Mutating a nanobody against a Roseovarius DUF4329 protein

The surface this nanobody covers is a patchwork of loops, helices and a little strand, with aromatic, polar and charged side chains close together. It belongs to a DUF4329 domain-containing protein from Roseovarius, and the sequence shown may be just one domain.

Target: MRIIAFLALLAATPSAAPAQTADEIGVARHVLSQAQARSVAENREYCGYIGYTAAGQLATTRPRRGHLNYCQPSWPEGLRVVASWHTHGAYDDNAWSEVPTVNDIRADKGEGINGYVGTPAGRLWFLDTRRMEVRQLCSPGCIPADPRHVMGAEGPIARAYTLRELMRREAAQFP

Starting nanobody: DVQLQASGGGSVQAGGSLRLSCVASQNVAIFNPMGWYRQVPGSQRERVALIEVDIGELAGSVEGRFTISRDNAKNSIYLQMNNLKPEDSAVYYCRAFNRYKYWGQGTQVTVSS

Numbering runs sequentially along each chain, not by an antibody scheme. All structures and binding changes here are computed, and none has been checked by measurement. The starting nanobody has no reliably modelled position on the target. Each design is built from, and compared with, the best design so far.

The first design changes valine 28 to isoleucine and isoleucine 30 to leucine in CDR1, and lysine 101 to arginine in CDR3. Predicted affinity rises. The nanobody now takes a defined position, with Ile28 against the target's Leu68 and Asn69, though Leu30 finds no consistent partner. Arg101 rests on the target's Asn94 and Trp96 and hydrogen bonds to the backbone of Asp93 and Asn94. Its broad guanidinium group may suit this loop, but no mutation can be credited separately. All three are carried forward.

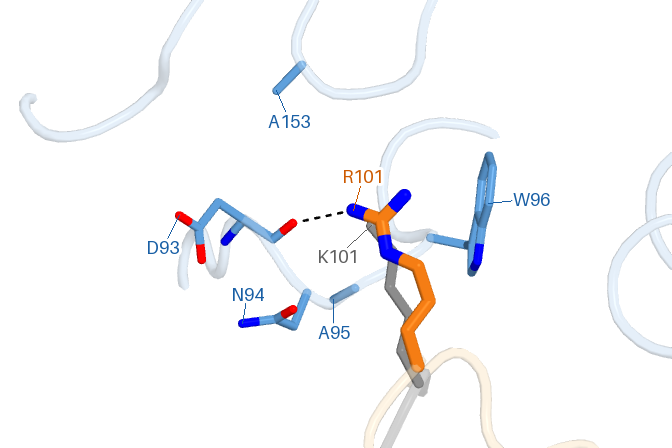
Lysine 101 to arginine near the target's Asp93, Asn94 and Trp96, with the old side chain gray, the new one orange and target residues blue. Throughout, dashed lines are the polar contacts of just the one model drawn; the discussion ignores those that don't recur across predictions.

Next come proline 33 to lysine in CDR1, and arginine 95 to lysine and alanine 96 to serine in CDR3. The design comes out far behind in the prediction, with no dependable placement. All three original residues touched the target's Phe174, Ala96 only faintly, and Arg95 also hydrogen bonded to the backbone of its Gln173. More polar surroundings may suit that exposed ring poorly.

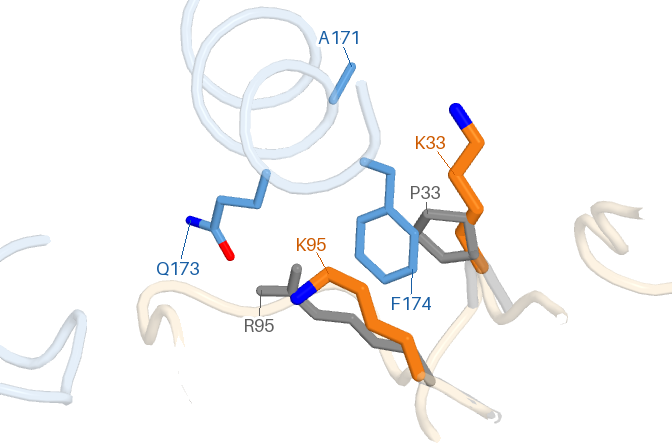
Arginine 95 to lysine and proline 33 to lysine, overlaid on the earlier pose near the target's Gln173 and Phe174.

Asparagine 27 to glutamine, alanine 96 to proline and phenylalanine 97 to isoleucine are together expected to hurt badly. The binding mode becomes uncertain. Asn27 had hydrogen bonded to the target's His67 and Leu68, while Phe97 lay against its Thr101, Glu170, Gln173 and Phe174. Isoleucine may cover less of that patch, and proline may distort the base of CDR3.

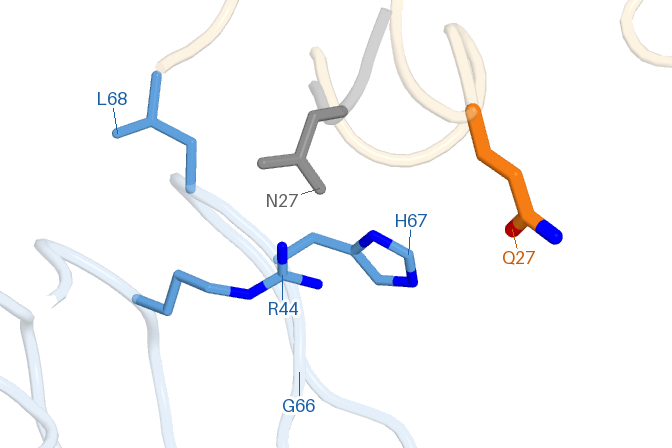
Asparagine 27 to glutamine, overlaid on the earlier pose beside the target's His67 and Leu68.

With alanine 29 to serine, arginine 99 to glycine and arginine 101 to serine, predicted affinity falls. Again the model cannot place the nanobody securely. Ala29 had met the target's Asn69 and Tyr70. Arg99 had formed a salt bridge with the target's Glu45, hydrogen bonded to Ser97 and touched His88, Trp96 and Thr101. Glycine has no side chain for this work, and serine probably cannot replace Arg101 on the target's Trp96.

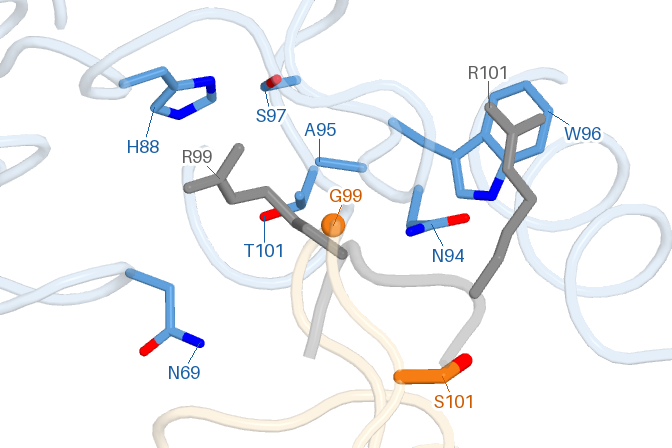
Arginine 99 to glycine and arginine 101 to serine, with the target's His88, Asn94, Trp96 and Ser97.

Three CDR1 mutations follow: alanine 29 to threonine, phenylalanine 31 to glycine and glycine 35 to leucine. They are predicted to destabilize the complex greatly, and no clear arrangement emerges. Phe31 had leaned on the target's Asn103, and Gly35 grazed its Phe174. Removing a ring may loosen the loop, while leucine may crowd a tight spot.

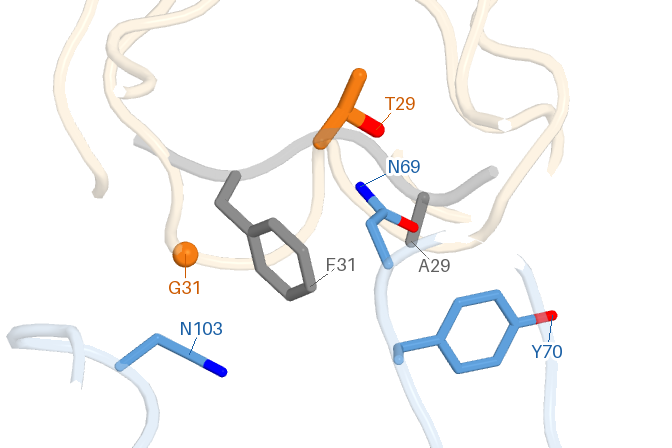
Phenylalanine 31 to glycine and alanine 29 to threonine, overlaid on the earlier pose near the target's Asn69, Tyr70 and Asn103.

Proline 33 to valine, on its own, is predicted to stabilize the complex greatly. Proline touched the target's Phe174, and valine reaches Glu170 too. The nanobody also shifts: its Gln26 hydrogen bonds to the target's Asn69, and Gln26 and Leu30 settle against Tyr70. Meanwhile the binder's Val2 leaves the target's Leu68, and Asn27 loses its hydrogen bonds to His67 and Leu68. Valine probably keeps a compact nonpolar contact while freeing the backbone from proline's ring. It joins the best design so far.

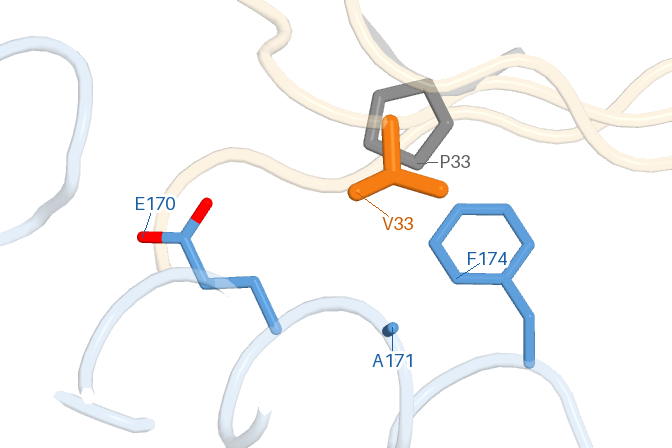
Proline 33 to valine beside the target's Glu170, Ala171 and Phe174.

Methionine 34 to leucine, with glutamate 52 to glutamine and valine 53 to phenylalanine in CDR2, leaves predicted affinity about level. Position 34 still only brushes the target's Phe174. Gln52 stays on the target's Met167 and adds a hydrogen bond to its backbone, while Phe53 spreads over Val102, Arg106 and Met167. However, the binder's Asn32 loses the target's Val102 and Arg106, and Leu50 leaves Phe174. Gains and losses may cancel, and the mutations are not kept.

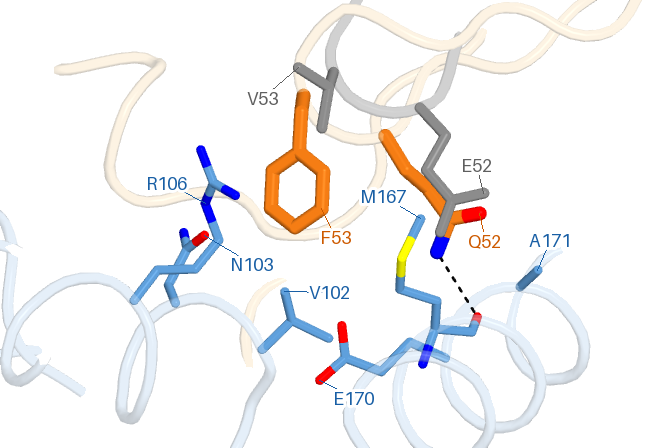
Valine 53 to phenylalanine and glutamate 52 to glutamine, near the target's Val102, Arg106 and Met167.

Combining valine 33 to leucine, methionine 34 to phenylalanine and tyrosine 100 to aspartate makes predicted affinity fall steeply. Leu33 keeps valine's contacts and adds the target's Ala171, and Phe34 remains marginal. Tyr100 had lain across the target's Leu68, Asp92, Asn94 and Ala95, hydrogen bonding to Asp92, whereas Asp100 engages only Asn69. Trading that ring for a negative charge near an aspartate is a plausible cause, though not an isolated one.

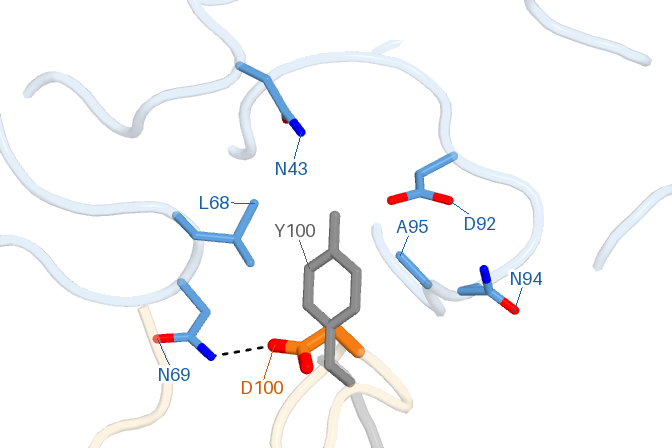
Tyrosine 100 to aspartate among the target's Leu68, Asn69, Asp92, Asn94 and Ala95.

Arginine 101 to tyrosine comes out behind in the prediction. Like arginine, tyrosine rests on the target's Trp96, and it adds a hydrogen bond to Gln173, which the binder's Phe97 no longer touches. The contacts hardly explain the loss; positive charge may matter on this fairly acidic surface.

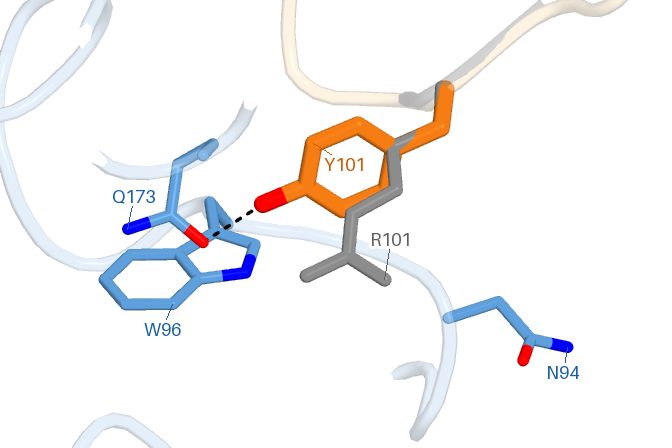
Arginine 101 to tyrosine with the target's Asn94, Trp96 and Gln173.

Glutamine 26 to histidine, arginine 95 to threonine and phenylalanine 97 to methionine are expected to hurt. His26 keeps the target's Tyr70 but drops the hydrogen bond to Asn69. Thr95 keeps Phe174 but loses the bond to the Gln173 backbone, and Met97 no longer reaches Glu170. Each replacement does only part of the original job, which new contacts elsewhere apparently cannot offset.

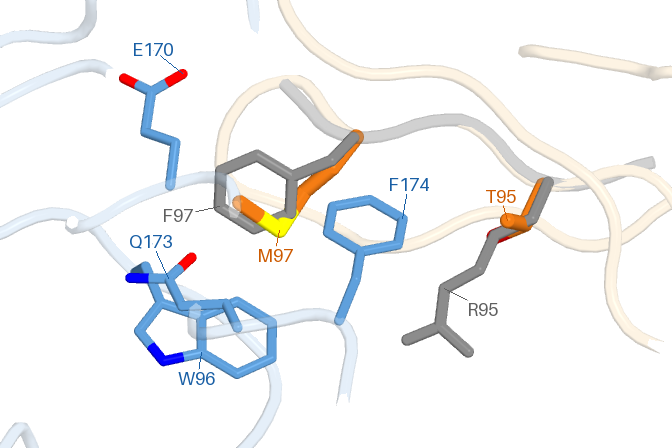
Phenylalanine 97 to methionine and arginine 95 to threonine, near the target's Trp96, Glu170, Gln173 and Phe174.

The design with asparagine 32 to proline, arginine 95 to lysine and arginine 101 to glycine lands far behind in the prediction. Its position is unresolved. Asn32 had touched the target's Val102 and hydrogen bonded to Arg106, which proline's side chain cannot do. The arginines' contacts with the target's Gln173, Phe174 and Trp96 are also at stake, so the cause may be shared.

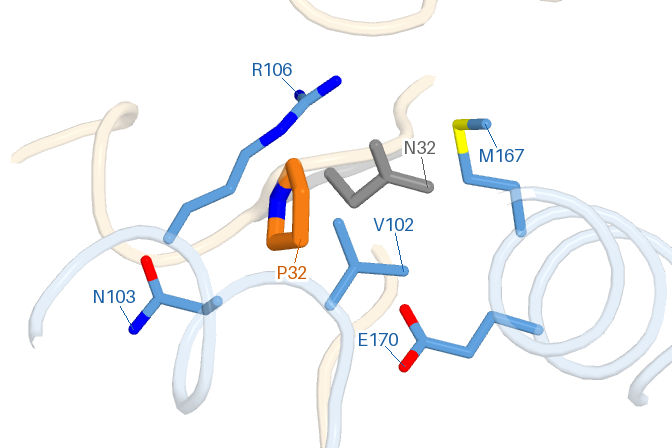
Asparagine 32 to proline near the target's Val102, Asn103 and Arg106.

Alanine 29 to leucine, asparagine 32 to aspartate and arginine 99 to methionine are predicted to destabilize the complex severely. No trustworthy placement remains. Ala29 had only skimmed the target's Asn103, and Asp32 brings a charge to a previously neutral position. Methionine can replace neither Arg99's salt bridge with the target's Glu45 nor its side-chain hydrogen bonds, a likely contributor.

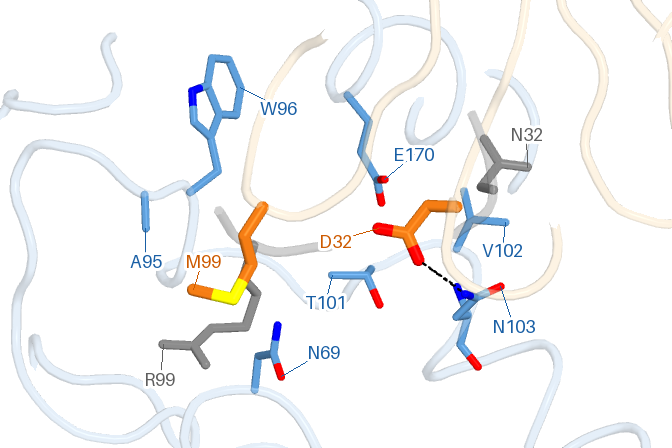
Arginine 99 to methionine and asparagine 32 to aspartate, with the target's Asn69, Trp96, Thr101 and Val102.

After asparagine 32 to glutamine, glycine 35 to aspartate and glutamate 52 to valine, predicted affinity falls sharply. Gln32 swaps the target's Val102 and Arg106 for Thr101 and Glu170, Val52 moves from Met167 to Ala171, and Asp35 has no lasting partner. The binder's Val33 and Tyr37 both lose side-chain packing with the target's Phe174, perhaps because the new charge disturbs that nonpolar cluster.

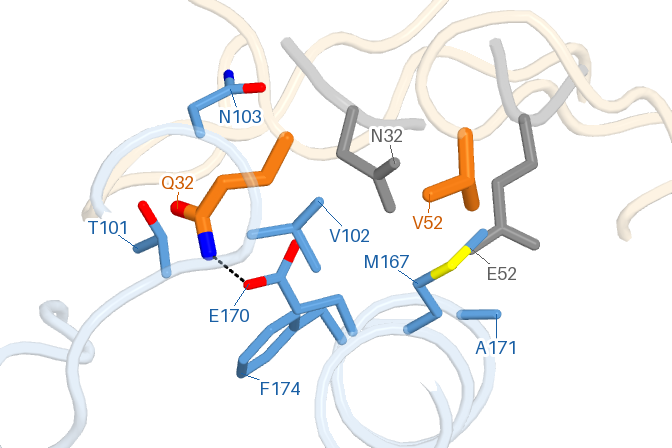
Asparagine 32 to glutamine and glutamate 52 to valine, near the target's Thr101, Met167, Glu170 and Ala171.

Arginine 99 to lysine is expected to hurt greatly. Lysine retains hydrogen bonds to the backbone of the target's Leu68, His88 and Trp96 and adds one to Asn43, but loses the Glu45 salt bridge and the Ser97 hydrogen bond. Charge alone seems insufficient: arginine's longer, forked end probably bridges partners that a single amine cannot.

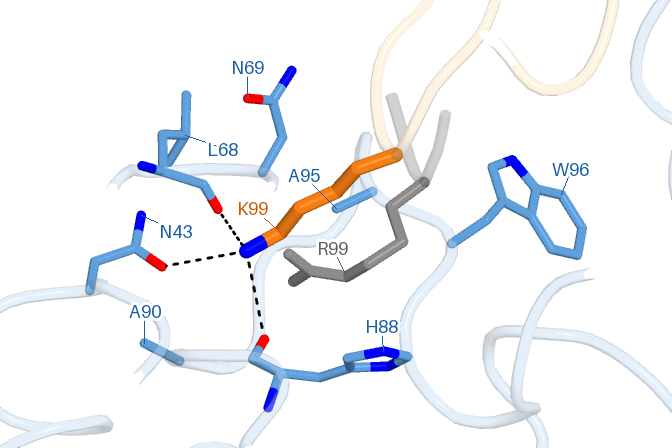
Arginine 99 to lysine among the target's Asn43, Leu68, His88 and Trp96.

Glutamate 52 to tyrosine comes out far behind in the prediction. Tyrosine stays against the target's Met167 and hydrogen bonds to its backbone, as glutamine did without an overall penalty, so the local contacts do not explain this. The ring may nudge the whole nanobody, since its Gln26 loses the target's Asn69 and Tyr70.

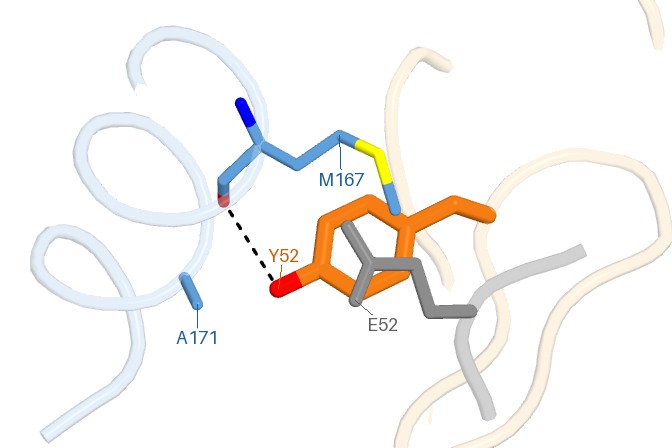
Glutamate 52 to tyrosine beside the target's Met167 and Ala171.

The best design overall carries valine 28 to isoleucine, isoleucine 30 to leucine, proline 33 to valine and lysine 101 to arginine. Its predicted affinity is far above the start's, and its interface is modelled with confidence.

Final nanobody: DVQLQASGGGSVQAGGSLRLSCVASQNIALFNVMGWYRQVPGSQRERVALIEVDIGELAGSVEGRFTISRDNAKNSIYLQMNNLKPEDSAVYYCRAFNRYRYWGQGTQVTVSS

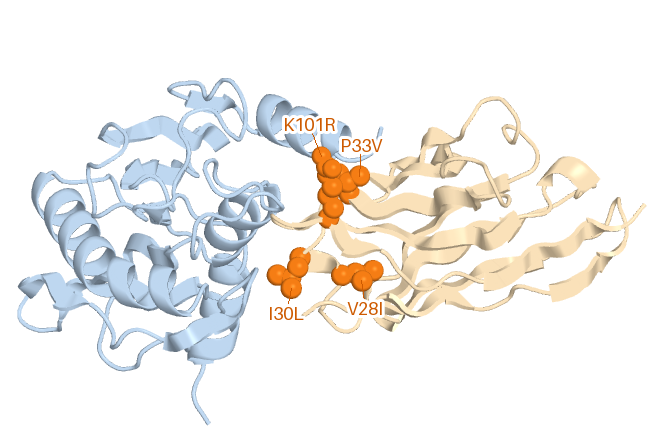
The final complex, with the target pale blue, the binder pale orange and mutated side chains as orange spheres.

The predictions favor a binder that surrounds the target's Phe174, here with Val33, Tyr37, Leu50, Arg95 and Phe97, and reaches its Glu45 and neighboring loops with Arg99. Single mutations give the clearest evidence: compact valine over proline at 33, arginine over lysine at 99, arginine over tyrosine at 101, and glutamate over tyrosine at 52. Combined mutations more tentatively favor aromatic rings at 97 and 100, arginine at 95, and amides at 26 and 32, facing the target's Asn69 and Arg106 respectively. The predictions argue against adding charge around the target's Phe174, stripping the large CDR3 side chains, or gaining a local hydrogen bond at the cost of contacts elsewhere.